Reshaping a nanobody against a YrdC-like protein

An arginine sits in a highly charged loop of the YrdC-like domain-containing protein from Porphyromonadaceae, and four residues of a designed nanobody gathered around it. Every structure here was predicted, and every outcome was inferred from those predictions rather than measured.

Target sequence: MIIKIYPDNPNRRELERAVSALRDGKVIIYPTEVGYAYGCDALQNRSVERICELKGVDPRRKNLSIMCSDMSMAAEYCRIDNEAFRYMKDNHMQKYTFVLPAGSSLPKVFKNRKQVGIRLALHPLTRLLAESLGSPLLTGSLPLDPETPEYASDPELIEERYGLTVEMVLDGGIIPFEQTTVVDCTVSPYTILREGGSKP

Starting nanobody: QLQLVESGGGLVQAGGSMRLSCAASGSVSGYLMGWHRQAPGKQRELVAAIDDDGTSYDDSVKGRFTISRDNTKNTVYLQMNSLKVEDTAVYYCAREAEPWSDYYYWGQGTQVTVSS

The predicted pose of the binder on its target:
Amino acid sequence: MIIKIYPDNPNRRELERAVSALRDGKVIIYPTEVGYAYGCDALQNRSVERICELKGVDPRRKNLSIMCSDMSMAAEYCRIDNEAFRYMKDNHMQKYTFVLPAGSSLPKVFKNRKQVGIRLALHPLTRLLAESLGSPLLTGSLPLDPETPEYASDPELIEERYGLTVEMVLDGGIIPFEQTTVVDCTVSPYTILREGGSKP
Amino acid sequence: QLQLVESGGGLVQAGGSMRLSCAASGSVSGYLMGWHRQAPGKQRELVAAIDDDGTSYDDSVKGRFTISRDNTKNTVYLQMNSLKVEDTAVYYCAREAEPWSDYYYWGQGTQVTVSS
Repeated sequence: MIIKIYPDNPNRRELERAVSALRDGKVIIYPTEVGYAYGCDALQNRSVERICELKGVDPRRKNLSIMCSDMSMAAEYCRIDNEAFRYMKDNHMQKYTFVLPAGSSLPKVFKNRKQVGIRLALHPLTRLLAESLGSPLLTGSLPLDPETPEYASDPELIEERYGLTVEMVLDGGIIPFEQTTVVDCTVSPYTILREGGSKP
Repeated sequence: QLQLVESGGGLVQAGGSMRLSCAASGSVSGYLMGWHRQAPGKQRELVAAIDDDGTSYDDSVKGRFTISRDNTKNTVYLQMNSLKVEDTAVYYCAREAEPWSDYYYWGQGTQVTVSS
């Protein structure tokens, strides 16, 4: 199923369908600033494990990232000291994943992790989803085939290929695939662990 | 491109032991490494994982399998003891492509067959 939600004037019924699916522990595909991703309510262990199954990764060892609507939501799930706060505030418009010390309020699928990846939602539909849900979204990259990169960018093609494996695909337009820059904010001075961009 | 080459598979009787090796063309230190397996008609499943902070195991192999690595040889091992018929599968080595990446490099796999 594909659903279009216009973040400037959202259809309430369609938004409520998406939020209800997330609250029910369903997996969706949703737009981000760097293409489309698998998503779920990050506070639901079974849903996080389901995304890890779809991706073939161990939820106990895999570094996990959460999509937050803003700094206030992020601060509930990680430790943000004064240095990290200023850095994130100065760089909130960058396509960054900020690696921060994990907070204690994350569910048990996160319990063996010292760190969590934090993304501050730049795509308006993504921000609206996280705000309406009241919880961060887990973010997991779709499979990438270098010969068909449009299957991570184009919501109609994504629904065609992956639509049977998820509850819904949220149509936020065509968004070219790229990766975030990953910054280690756990030790000063901060360092770049991974350079972002449109790499395959 | 990172290359991963598994070796050490073969035929073994139930209750026996086997050691798999995975030679990497690049660093294993600093990365999440894993052994996965795929039995006929089943999805690939994670068996064991190792990074700089420690190890983890699927419940079905805990206590019987041990993952280890040699960072100077860029090699990851899976010691498999007390093998059961249900451990029969193709075993794959994997490394995360980059730090915090959702993507992995995969080896070609090595067959392990456990006979009763």

That arginine, target Arg61, met binder Leu32 in CDR1 and Ala49, Asp51 and Ser56 in CDR2, while CDR3 covered most of the remaining site. Numbering is sequential along each chain. Each design edited the baseline, meaning the best nanobody so far.

The first design combined p.Ser56Lys in CDR2 with p.Pro99Glu in CDR3, and the modelled interface deteriorated sharply. Ser56 had hydrogen-bonded to target Asp58, while Pro99 grazed target Leu193 and Arg194. The edited nanobody could not be placed reliably. A lysine beside target Arg61, or a loop loosened by losing proline, may be responsible.

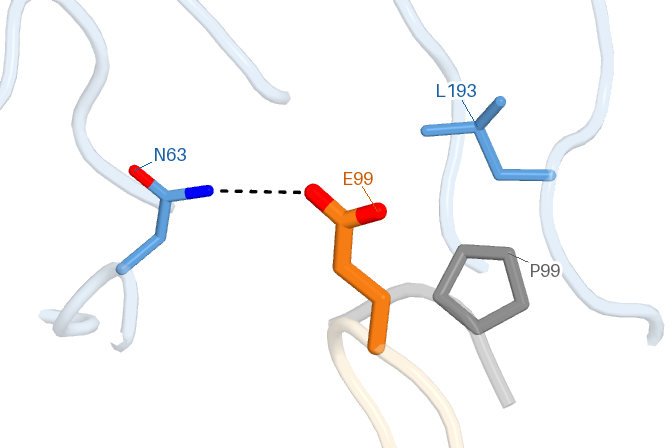
The p.Pro99Glu edit near target Asn63 and Leu193, with the old side chain gray, the new one orange and target residues blue. Throughout, dashed lines are the polar contacts of just the one model drawn; a bond that most other predictions lack is treated as absent in the text.

In CDR1, p.Leu32Phe was predicted to be harmful. Both leucine and the larger, flatter phenylalanine rested against target Arg61, so the contacts do not explain the loss.

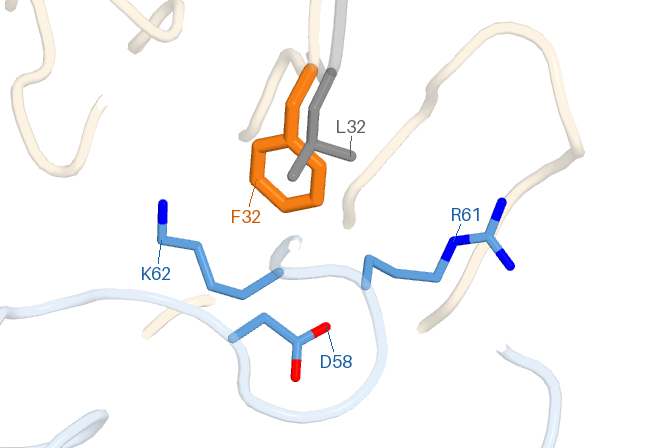
The p.Leu32Phe edit beside target Asp58, Arg61 and Lys62.

The CDR3 pair p.Glu98Asp and p.Tyr103Phe was predicted to be harmless, but was not kept. The shorter Asp98 gained a salt bridge with target Arg194, while Phe103, lacking a hydroxyl, lost the hydrogen bond to the backbone of target Leu142. Gains and losses may have cancelled.

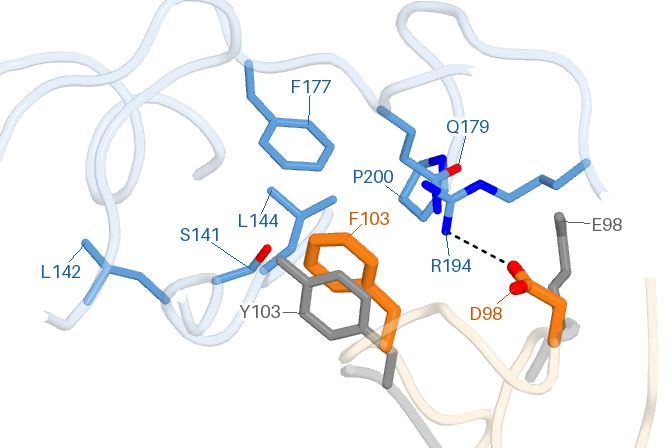
The p.Glu98Asp and p.Tyr103Phe edits with target Leu142, Phe177 and Arg194.

With p.Asp53Glu and p.Asp58Glu in CDR2, the modelled interface held steady and the baseline stayed. Before and after lengthening, these acids only brushed target Arg61 and Arg60, respectively.

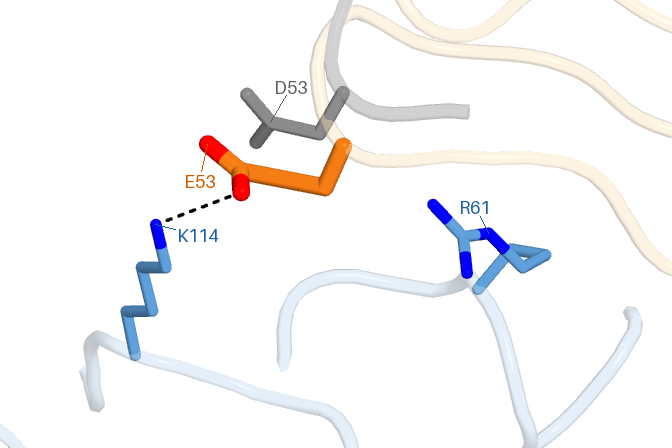
The p.Asp53Glu edit near target Arg61 and Lys114.

Next came p.Trp100Gln and p.Tyr104Glu in CDR3, and the modelled interface deteriorated. Trp100 had lain against target Asn63, Val99, Gln115, Val116, Gly117 and Val182; glutamine kept only a backbone hydrogen bond to target Arg194. Glu104 lost tyrosine's contact with target Val57. Removing either ring from these partly nonpolar surfaces could explain the result.

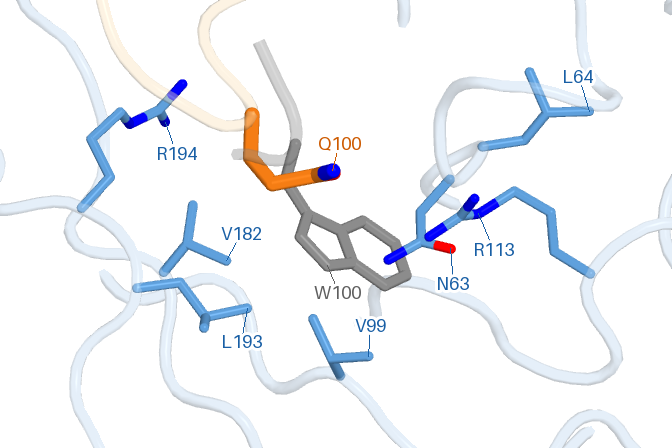
The p.Trp100Gln edit among target Asn63, Val99, Val182 and Arg194.

The CDR3 edits p.Ala97Glu and p.Ser101Gly were predicted to be helpful, and both entered the baseline. Ala97 had no stable partner, whereas Glu97 formed a salt bridge with target Lys199. Gly101 preserved serine's backbone hydrogen bond to target Lys62. Binder Glu98 also gained a salt bridge to target Arg194, and binder Glu96 replaced Asp102 as the charged partner of target Lys62. Better charge pairing probably contributed, though this design did not separate the edits.

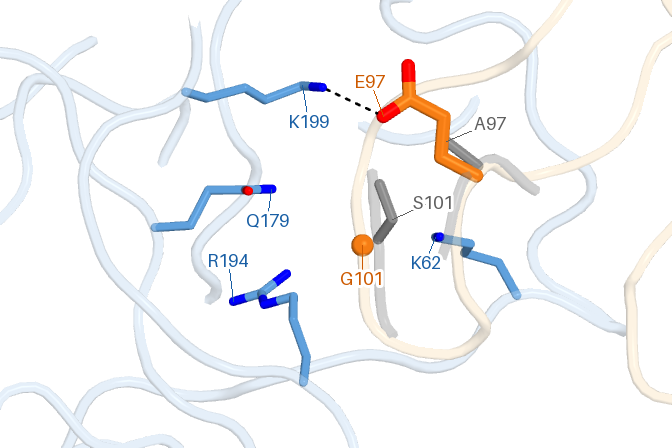
The p.Ala97Glu and p.Ser101Gly edits with target Lys62, Arg194 and Lys199.

Combining p.Gly54Gln in CDR2 with p.Asp102His in CDR3 was predicted to be very harmful. Gly54 had hardly touched target Arg61, but Asp102 had contacted target Lys55 and hydrogen-bonded to Ser141. No dependable arrangement emerged, leaving the cause unresolved.

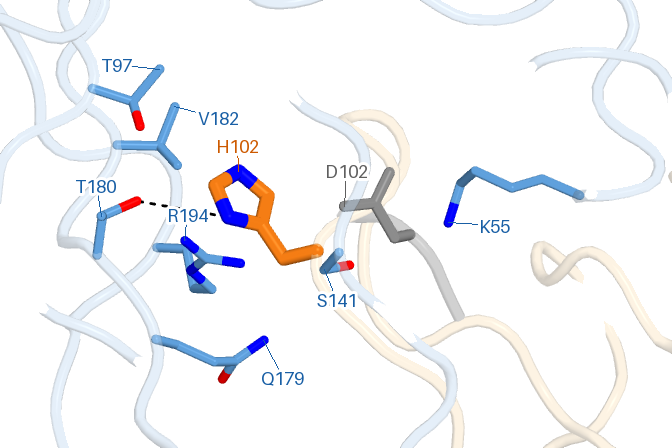
The p.Asp102His edit near target Lys55, Ser141 and Arg194.

After p.Glu97Ser and p.Tyr103Arg in CDR3, the modelled interface deteriorated severely, and the nanobody's position became uncertain. The edits removed the acid paired with target Lys199 and put a positive charge where tyrosine had lain against target Pro143, Leu144, Phe177 and that same lysine. Either could have been costly.

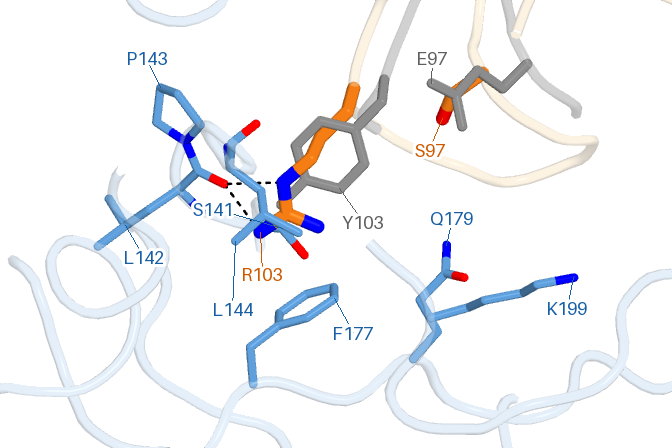
The p.Glu97Ser and p.Tyr103Arg edits with target Leu144, Phe177 and Lys199.

On its own, p.Glu97Ser was predicted to be very harmful. The short, neutral serine lost the salt bridge to target Lys199, and binder Pro99 and Asp102 lost hydrogen bonds too. This suggests that Glu97 helped hold the surrounding loop in place.

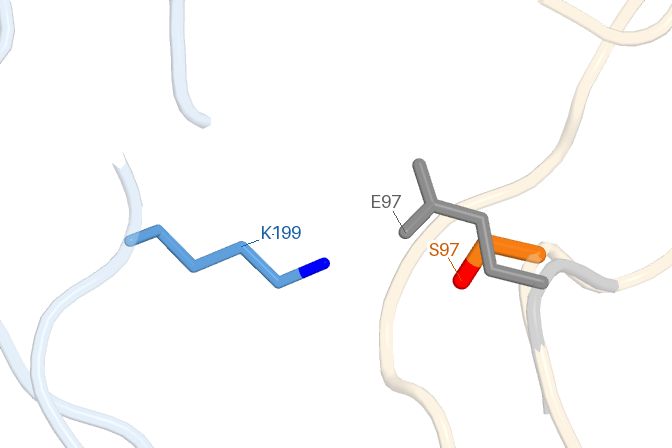
The p.Glu97Ser edit beside target Lys199.

One position along, p.Glu98Arg made the modelled interface deteriorate greatly. Arg98 still touched target Arg194, but a salt bridge had become a meeting of like charges. Repulsion probably disturbed the loop, where binder Pro99 lost its backbone hydrogen bond to target Asn63.

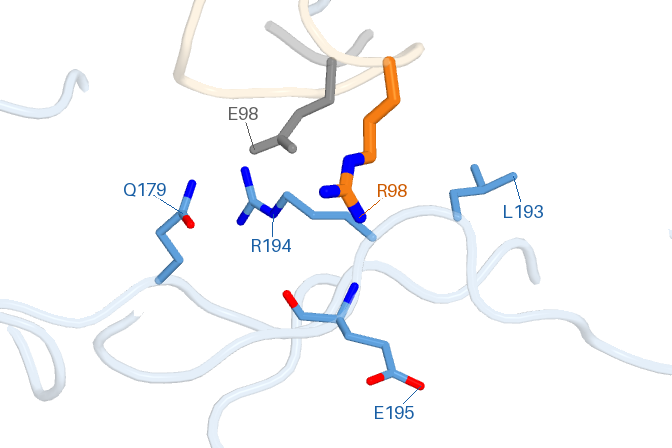
The p.Glu98Arg edit near target Leu193, Arg194 and Glu195.

In CDR2, p.Gly54Pro with p.Thr55Asn was predicted to be very harmful, yielding no trustworthy complex. Thr55 had made a backbone hydrogen bond to target Arg61. Rigid proline in place of the neighbouring glycine might distort that backbone, but neither edit was tested alone.

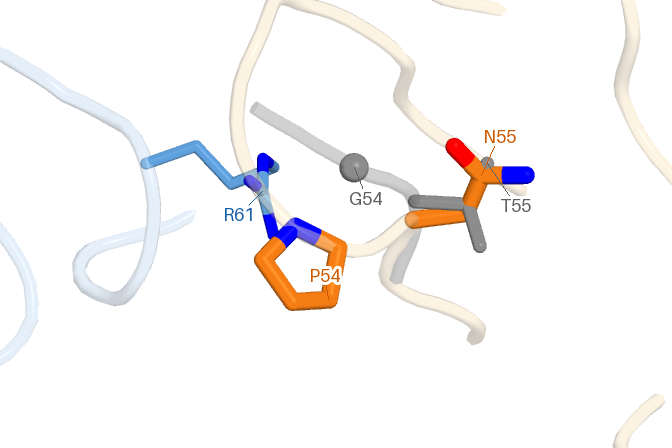
The p.Gly54Pro and p.Thr55Asn edits, laid onto the baseline's pose beside target Arg61.

Another design paired p.Gly54Glu in CDR2 with p.Gly101Val in CDR3, and the modelled interface deteriorated drastically. Gly54 had skimmed target Arg61, and Gly101 had made a backbone hydrogen bond to target Lys62. Larger residues may crowd either spot, although the model was too uncertain to show it.

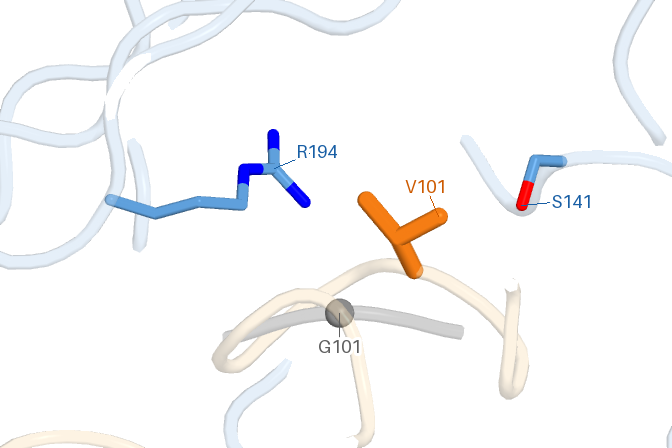
The p.Gly101Val edit with target Ser141 and Arg194.

Together, p.Leu32Val in CDR1 and p.Ala49Leu in CDR2 were predicted to be very harmful. Leu32 had leaned on target Arg61 and Lys62, while Ala49 lightly touched target Asp58 and Arg61. Shrinking one and enlarging the other may have spoiled the fit around this loop; no convincing placement remained.

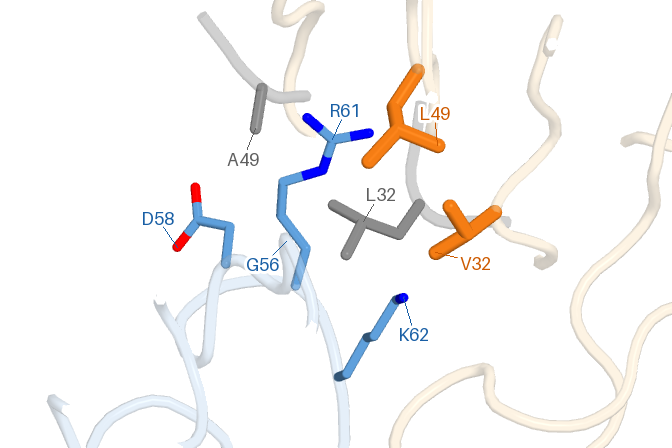
The p.Leu32Val and p.Ala49Leu edits around target Asp58, Arg61 and Lys62.

With p.Asp102Trp in CDR3, the modelled interface improved, giving a new baseline. Aspartate had engaged target Lys55 and Ser141. Tryptophan touched both, reached target Ile51, Cys52, Val57, Lys62, Leu64 and Gly140, and hydrogen-bonded to the backbone of target Thr139. Covering this partly nonpolar patch apparently outweighed losing the hydrogen bonds to Ser141 and binder Glu96's salt bridge.

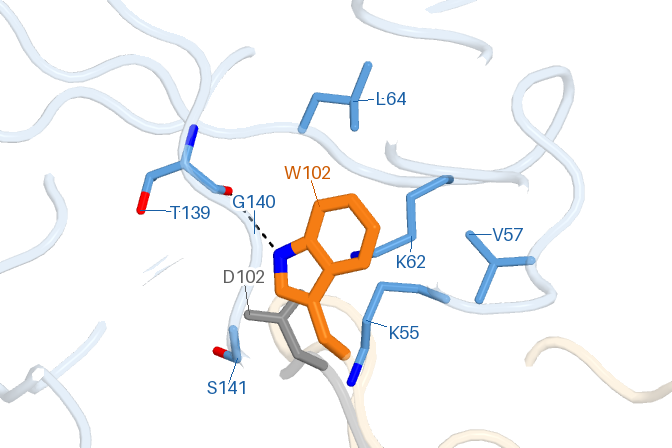
The p.Asp102Trp edit among target Lys55, Val57, Leu64 and Thr139.

The pairing of p.Asp51Asn in CDR2 and p.Tyr104His in CDR3 was predicted to be helpful, and both were carried forward. Neutral Asn51 exchanged a salt bridge with target Arg61 for a hydrogen bond. His104 only grazed target Lys55 and Val57, whereas tyrosine had sat against Val57. These contacts do not explain the gain, and neither edit can take sole credit.

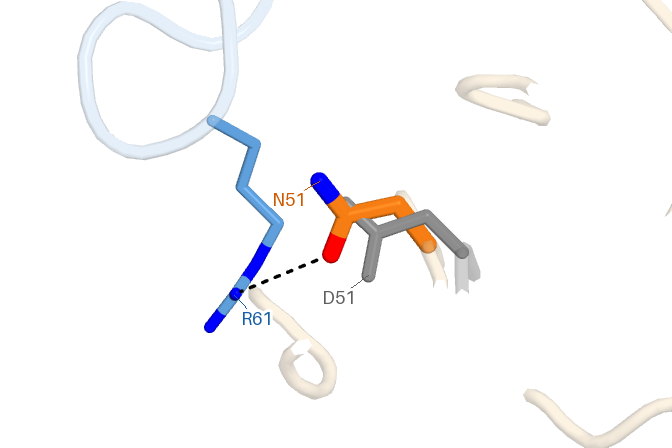
The p.Asp51Asn edit beside target Arg61.

Applying p.Asn51Asp and p.Trp102Asp made the modelled interface deteriorate steeply. Asp51 recovered its salt bridge with target Arg61, but Asp102 retained only target Ser141 from tryptophan's broad footprint, which seems the likelier cause.

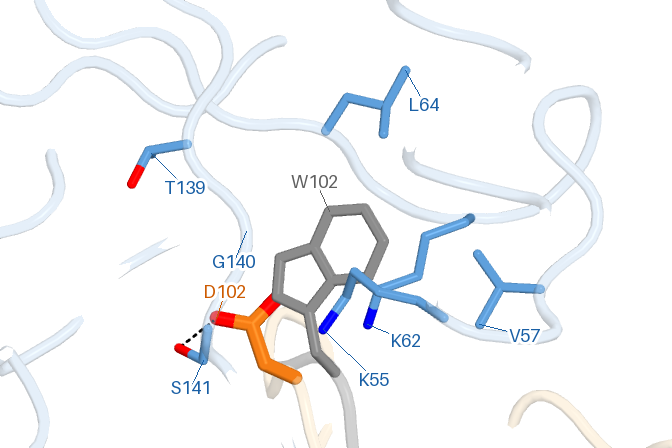
The p.Trp102Asp edit with target Val57, Leu64 and Ser141.

By itself, p.Trp102Asp was predicted to be very harmful. Aspartate formed a salt bridge with target Lys55 and hydrogen bonds with target Ser141, yet these apparently could not replace the ring's packing. With binder Asn51 unchanged, the loss traced to position 102.

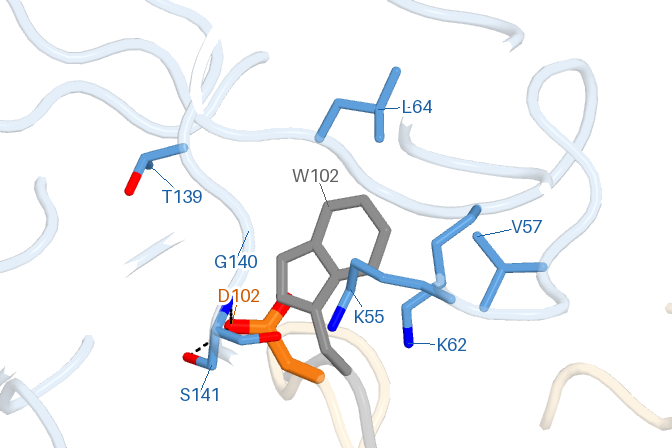
The p.Trp102Asp edit with target Lys55, Thr139 and Ser141.

The best design carried p.Asp51Asn, p.Ala97Glu, p.Ser101Gly, p.Asp102Trp and p.Tyr104His. Its interface was confidently modelled and predicted to be far better than the starting one.

Final nanobody: QLQLVESGGGLVQAGGSMRLSCAASGSVSGYLMGWHRQAPGKQRELVAAINDDGTSYDDSVKGRFTISRDNTKNTVYLQMNSLKVEDTAVYYCAREEEPWGWYHYWGQGTQVTVSS

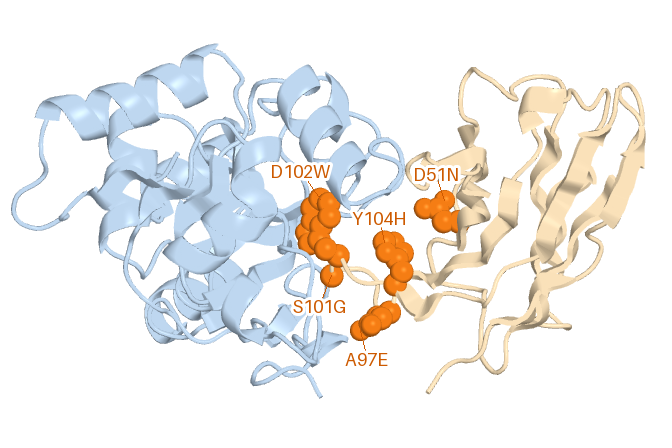
The final complex, with the target pale blue, the binder pale orange and side chains that differ from the start as orange spheres.

Against this target, the predictions favor a CDR3 that combines acids with aromatic rings. Binder positions 97 and 98 suit negative side chains facing target Lys199 and Arg194. Position 102 favors tryptophan, spread between the target's helix and its Leu64 and Thr139. Binder Trp100 and Tyr103 cover further surfaces, although both were edited only in pairs, and phenylalanine was tolerated at 103. Around target Arg61, the favored arrangement keeps binder Leu32 for packing and Asn51, Thr55 and Ser56 for hydrogen bonds, with no salt bridge required.

The predictions argue against serine at binder position 97, arginine at 98, aspartate in place of Trp102 and phenylalanine at 32. Paired edits also suggest, less certainly, keeping Pro99, the rings at 100 and 103, and the glycines at 54 and 101.